Scientist: The target is the energy transducer TonB from Chitinophagaceae: MKKIFTLFLISCSSVLMAQQKDSIVKVPVSQLDSSVLTKVEVEASFPGGENAWNEYIRIAIEKNIKKIMRNKPSVGTCEVQFIVDRDGTITNVEALTLKNSTLAEIFTDAIKKGPRWKPATIDGKPVKAWRRQKVTFRAPD

The starting nanobody, numbered sequentially along its chain, is: QVQLQESGGGLVQAGGSLRLSCAASGSVGNIIQAGWYRQAPGKQREFVAISFFFYTKYAGSVKGRFTISRDNAKNTVYLQMNSLEPEDTAVYYCNVLQVSNEYWGQGTQVTVSA

Here is the predicted structure of the unmutated complex.
Amino acid sequence: MKKIFTLFLISCSSVLMAQQKDSIVKVPVSQLDSSVLTKVEVEASFPGGENAWNEYIRIAIEKNIKKIMRNKPSVGTCEVQFIVDRDGTITNVEALTLKNSTLAEIFTDAIKKGPRWKPATIDGKPVKAWRRQKVTFRAPD
Amino acid sequence: QVQLQESGGGLVQAGGSLRLSCAASGSVGNIIQAGWYRQAPGKQREFVAISFFFYTKYAGSVKGRFTISRDNAKNTVYLQMNSLEPEDTAVYYCNVLQVSNEYWGQGTQVTVSA
């Protein structure tokens, strides 16, 4: 009997309506964009694998090292995130750390201008997913 | 996998010199930066020297006395330590950065007697 009052009372309605609003508004079916995943079975990867990735980024840094050193070189790790689509195209490239640094600019630009990636998969099927990459560079002035 | 092995440490009198070596093996390539750090007993590990492309940088306490160099054909990084002082006594660690990977050696002891 008191449980029925709680279910009928404002606390049940407010909590249910707040949870229902949040669940409905953030229900993954339409608003979460279930086509862009954060957890996958096989991560998206750079063509040629980790060695090719390391070489690609090292070359990008090397080509721009004078600019990096002139524009307050960063100490630490620059982490970026981006979306890899089912066809391997890259979108939404964004620095998460060392934002506005020359290192972040070079790193994000290299990703934008780079080749298509091998997409992430679930059950062997390509999916649209977030990917993160980082580069560590310690160059005190 | 990259593995680092330091050598060249030991006991030396103040004013003396040592040359440390750090040999990198395994899937060594595409190194962005190499460097040396040191840790004295009871102290935190501190920066000594780094080499990246054609730049070098040194801690103020070693500038003019220590020189970092690289032999890319041998995948080896060196630290020439001149005019050694007792305050240079520490375990010296080699450090190598690839893009997203960082490797450390196990360290070599340098002891400078008064």

Colleague: All structures and binding changes here are computed predictions, not measurements.

Scientist: What happens to affinity with Q33N and E102Q? The binder's Gln33 packs against target Arg138 and hydrogen-bonds to its backbone, while binder Glu102 forms a salt bridge with it.

Colleague: Predicted affinity falls sharply. Asn33 keeps the backbone bond but loses the packing, and Gln102 offers only a hydrogen bond. Arg138 probably favors both the longer amide and the negative charge.

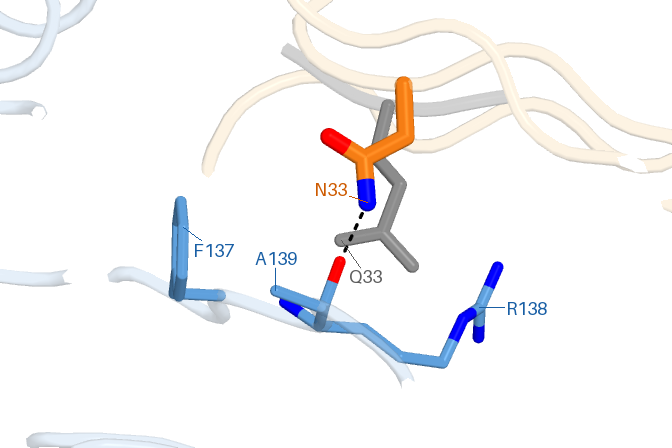
Q33N near target Arg138, with the old side chain gray, the new one orange and target residues blue. In every panel, a dashed line is a polar contact in that particular model; some don't hold up in repeat predictions, and the text doesn't count them.

Scientist: Would F52Y with N101K make a stronger or weaker binder? In the parent, our best design so far, Phe52 contacts target Ile65, Met69 and Phe137, and Asn101 hydrogen-bonds to target Glu50.

Colleague: Neither; the prediction is comparable. Tyr52 keeps Met69 and Phe137, while Lys101 only grazes Glu50, suggesting that hydrogen bond is dispensable.

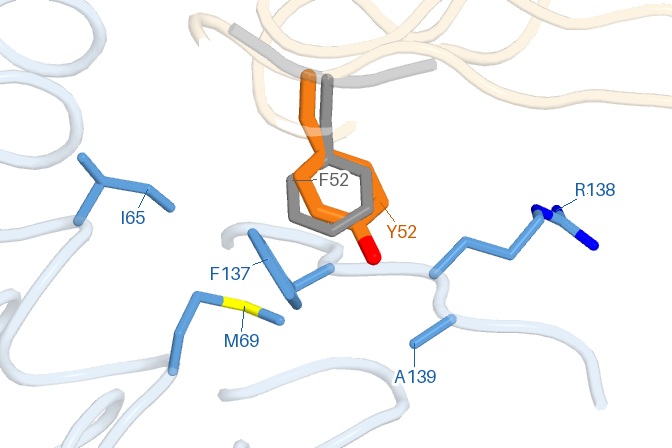
F52Y beside target Ile65, Met69 and Phe137.

Scientist: Is the I32K, N95S mutant stronger than the parent? Ile32 rests against target Arg58, and Asn95 brushes target Arg138.

Colleague: No, it is predicted to be weaker. Lys32 gains a salt bridge to target Glu62, but Ser95 makes no lasting contact, and binder Asn30 loses its contacts. The new charge pair may not repay those losses.

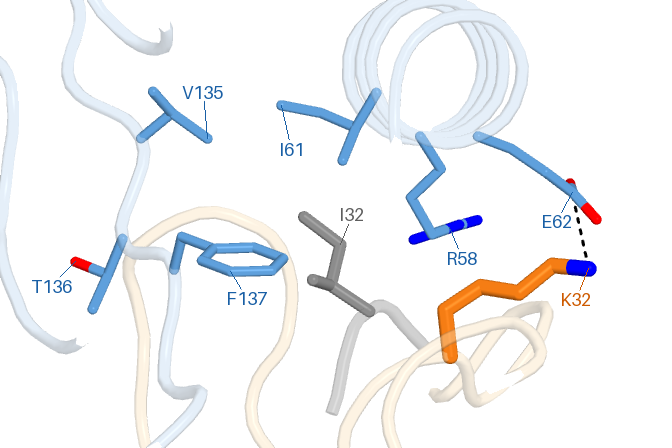
I32K near target Arg58, Ile61 and Glu62.

Scientist: How does affinity respond to Y55I and S100Q? Tyr55 covers target Ile65 and Met69, and Ser100 touches target Lys134.

Colleague: Computed affinity drops steeply. Ile55 hardly reaches Ile65, and Gln100 trades Lys134 for a hydrogen bond to target Gln133. Reduced hydrophobic cover or extra bulk at 100 could be responsible.

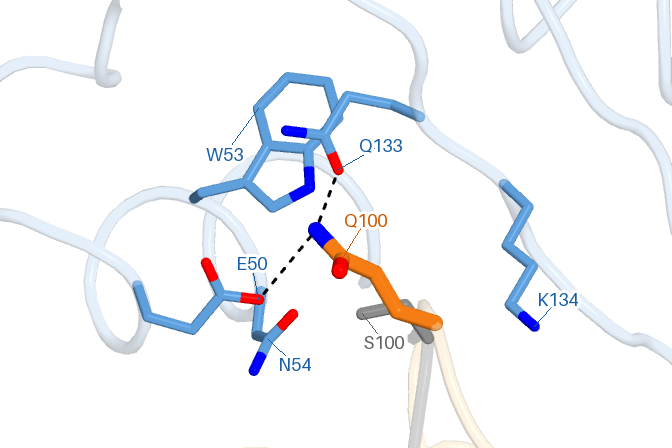
S100Q near target Gln133 and Lys134.

Scientist: Stronger or weaker with I50L and F53N? Ile50 skims target Arg138 through Pro140, and Phe53 lies across target Arg58, Ile61, Glu62 and Ile65.

Colleague: Much weaker, by prediction. Leu50 meets Pro140, but Asn53 retains only Glu62, adding a hydrogen bond there. A small amide probably cannot replace a ring spanning that helix face.

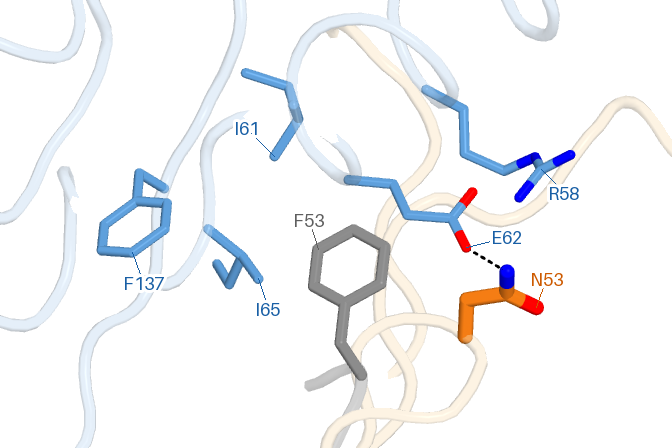
F53N beside target Arg58, Ile61, Glu62 and Ile65.

Scientist: Does V99Y with S100D beat the parent? Val99 nestles against target Asn54, Ile57 and Val135 and pairs backbones with target Thr136. Ser100 adjoins target Lys134.

Colleague: No, it is predicted to be far weaker. No reliable binding arrangement emerges, so the new contacts are unknown. Tyrosine may overfill the valine's space, though the aspartate could also contribute.

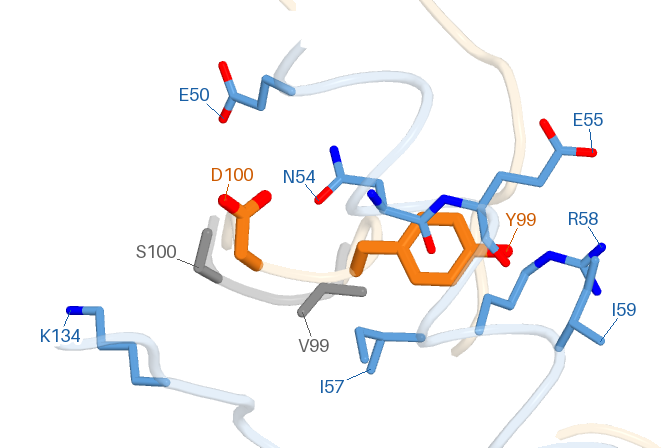
V99Y and S100D laid onto the parent's pose, near target Asn54, Ile57 and Lys134.

Scientist: What do F52I and Y55E do to affinity? Both original rings contact target Ile65 and Met69, and Phe52 also reaches target Phe137.

Colleague: Predicted affinity falls. Both replacements keep those partners, and Glu55 on the binder adds target Lys66. Elsewhere, binder Asn30 loses target Arg58 and binder Ser100 loses target Lys134, but the contacts give no clear explanation.

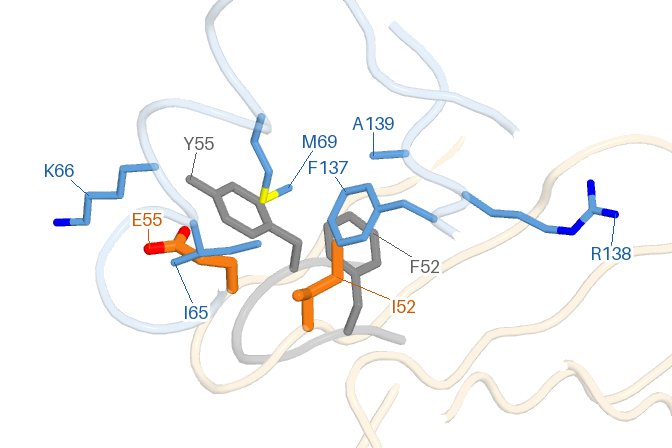
F52I and Y55E near target Ile65, Lys66, Met69 and Phe137.

Scientist: Would S100R alone, replacing the serine against target Lys134, be stronger or weaker?

Colleague: Weaker, as modelled. Arg100 reaches target Trp53 and Gln133 and forms a salt bridge with target Glu50, but it also approaches target Arg131. Repulsion may offset the gains, and since every replacement here appears in a poorer mutant, serine may simply fit better.

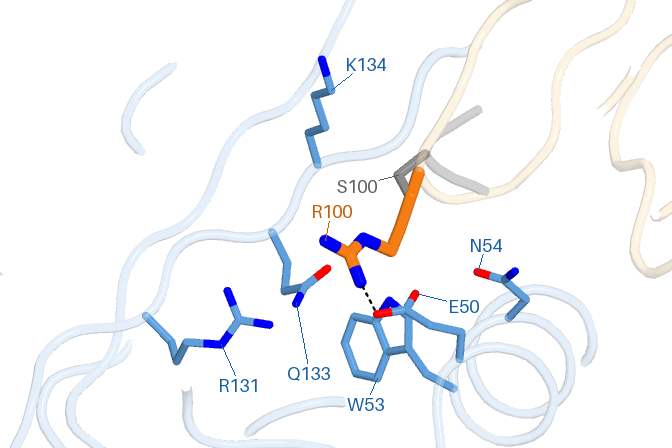
S100R among target Glu50, Trp53, Arg131 and Gln133.

Scientist: Is I31Q an improvement? Ile31 only brushes target Arg58.

Colleague: No, it is predicted to be equivalent. Gln31 is just as peripheral. Binder Asn30 and Ile32 both lose Arg58, so those contacts seem to matter little.

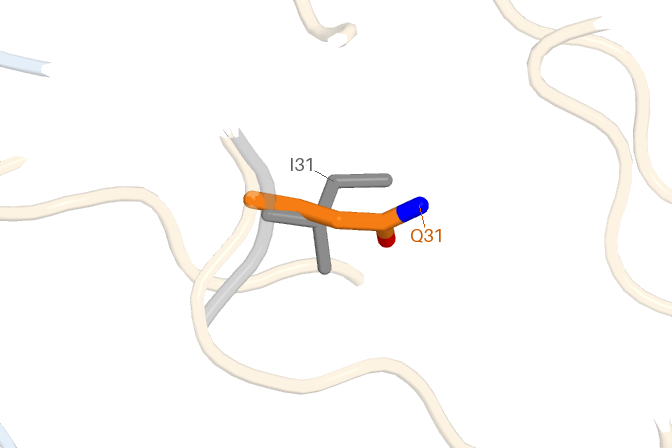
I31Q, with no target residue close enough to draw.

Scientist: What happens with N30G and F52I? Asn30 touches target Asn54, Glu55 and Arg58, hydrogen-bonding to the last. Phe52 sits on target Ile65, Met69 and Phe137.

Colleague: Predicted affinity rises, and this becomes the parent. Gly30 bonds to target Glu55 through its backbone, and Ile52 keeps Ile65 and Phe137. Binder Ile32, Gln33 and Gln98 gain target Ile61, Phe137 and Asn54, respectively. Glycine may let CDR1 settle closer, but neither mutation is isolated.

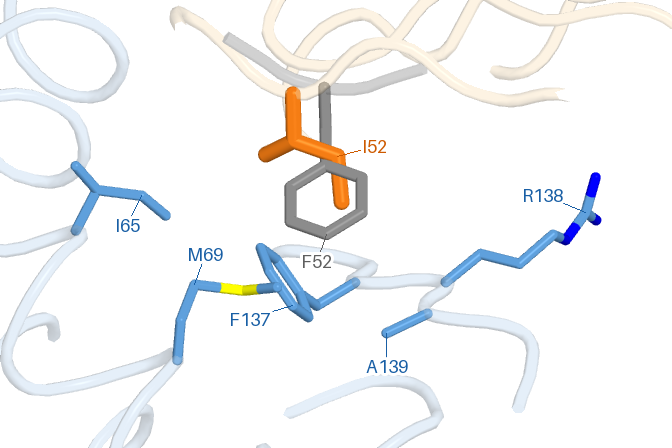
F52I beside target Ile65, Met69 and Phe137.

Scientist: Stronger or weaker with L97Q? Leu97 leans on target Thr136.

Colleague: Stronger in the prediction, so it is carried forward. Gln97 keeps that contact, while binder Ile32 exchanges target Arg58 for Phe137. An amide plausibly suits this polar strand surface better than leucine.

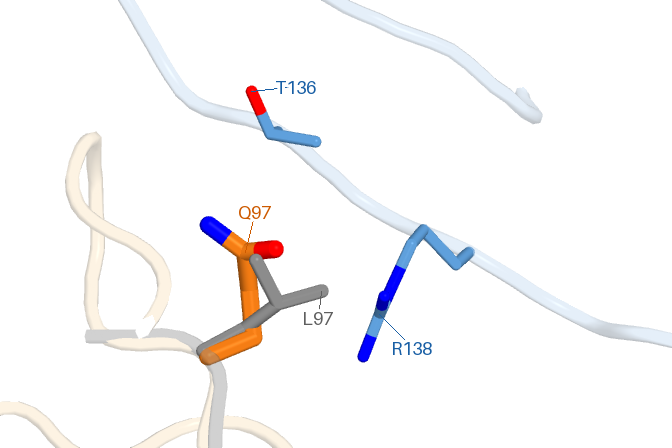
L97Q beside target Thr136 and Arg138.

Scientist: Does G29S with A34M outdo that parent? Gly29's backbone hydrogen-bonds to target Asn51, and Ala34 has no persistent target contact.

Colleague: Yes, it is predicted to be stronger, and both mutations stay. Ser29 packs against Asn51, and Met34 remains off the interface. Binder Gln97 gains a hydrogen bond to target Arg138, while binder Gly30 loses its own to target Glu55. The benefit may come indirectly, through loop positioning.

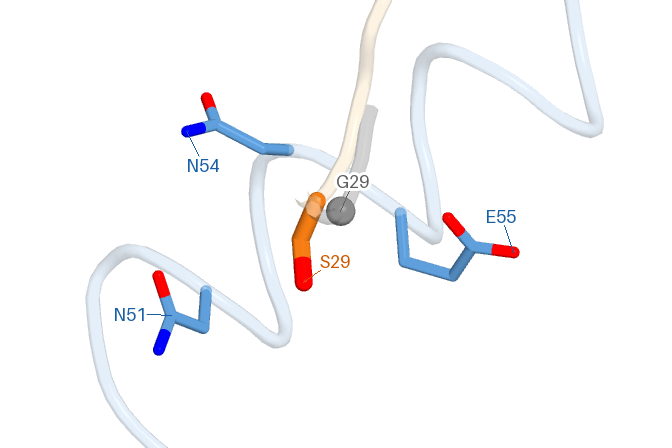
G29S near target Asn51, Asn54 and Glu55.

Scientist: How does affinity change with I52V and Y55S? Both parent residues contact target Ile65 and Met69, and Ile52 also meets target Phe137.

Colleague: Computed affinity falls. Val52 keeps only Ile65, Ser55 scarcely reaches Met69, and binder Gln97 loses its bond to target Arg138. Shrinking both side chains probably leaves the hydrophobic patch underfilled.

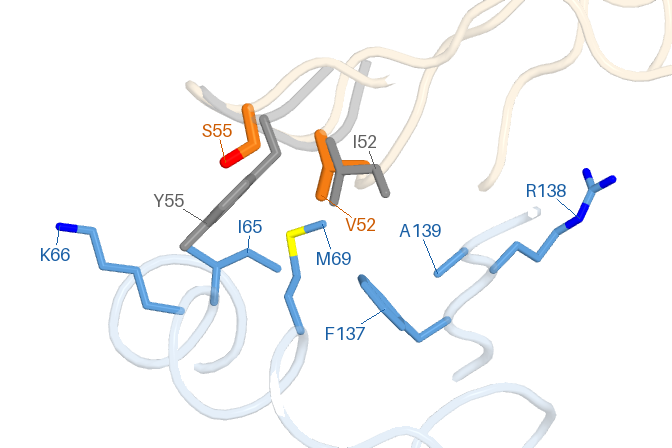
I52V and Y55S near target Ile65, Met69 and Phe137.

Scientist: Would Y55E with A59M be stronger or weaker? Tyr55 lies over target Ile65 and Met69, while Ala59 makes no regular contact.

Colleague: Neither; predicted binding is comparable, so the parent stands. The binder's Glu55 still touches Met69 and Met59 stays clear, though binder Phe54 loses target Ile65 and Lys66. A ring at 55 seems optional in this background.

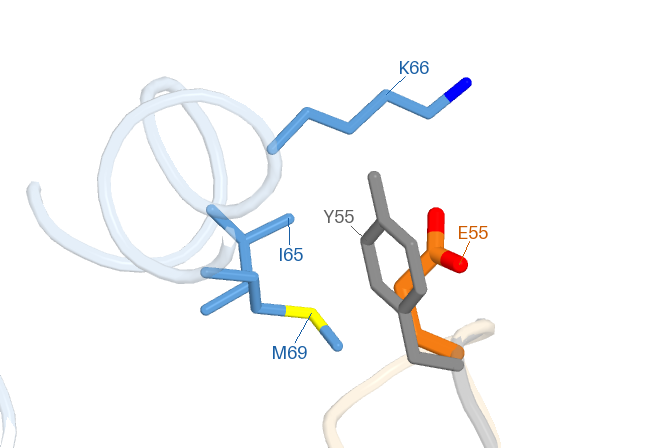
Y55E near target Ile65, Lys66 and Met69.

Scientist: Is the G30R, I31V mutant stronger? Gly30 grazes target Asn54, Glu55 and Arg58, and Ile31 grazes only Arg58.

Colleague: No, it is predicted to be far weaker. Arg30 meets target Glu55 but sits near the like-charged Arg58, while Val31 stays peripheral. Binder Lys57 also approaches target Lys72, and binder Ile52 loses target Ile65. Repulsion and bulk at 30 are the likeliest causes.

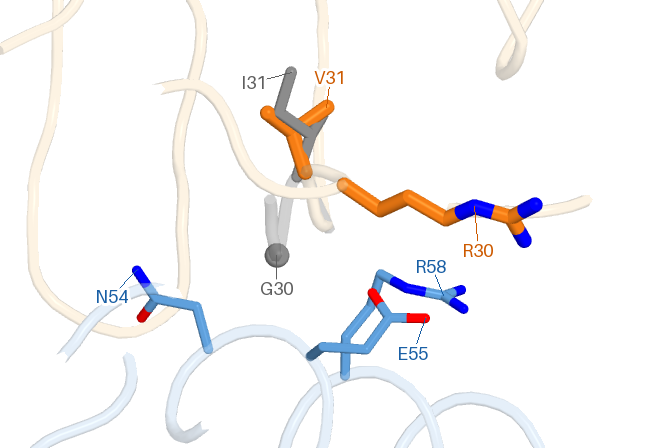
G30R and I31V near target Asn54, Glu55 and Arg58.

Scientist: Which design is best overall?

Colleague: The one carrying G29S, N30G, A34M, F52I and L97Q. It has a confidently modelled interface and is predicted to bind far better than the start: QVQLQESGGGLVQAGGSLRLSCAASGSVSGIIQMGWYRQAPGKQREFVAISIFFYTKYAGSVKGRFTISRDNAKNTVYLQMNSLEPEDTAVYYCNVQQVSNEYWGQGTQVTVSA

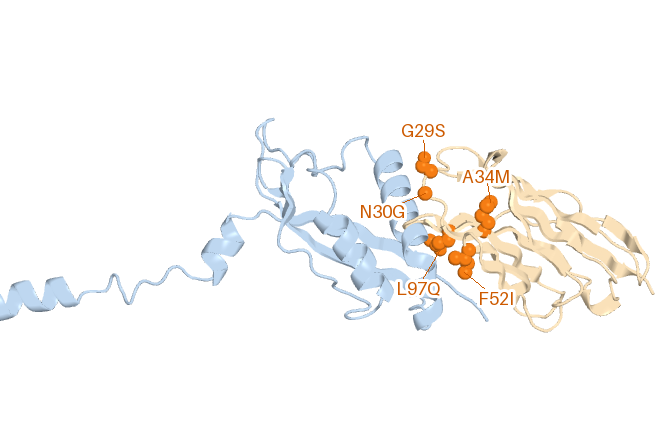
The final complex, with the target pale blue, the binder pale orange and the changed side chains as orange spheres.

Scientist: What does this target want from a binder?

Colleague: The predictions favor hydrophobic cover over target Ile61, Ile65, Met69 and Phe137, supplied by a ring at binder position 53 and isoleucine or a ring at 52, with support from Phe54 and Tyr55. Along the target's strand, they favor compact binder residues: Val99, pairing backbones with Thr136, and Ser100. Target Arg138 suits a polar surround of binder Gln33, Asn95 and Gln97, plus the charge of Glu102. In CDR1, small residues at 29 and 30 fare well.

They disfavor bulk at binder positions 99 and 100, shrinking 52 and 55 together, and new positive charges near target Arg58 or Arg131, even when a salt bridge comes with them. Most mutations come in pairs, so these individual preferences remain inferences.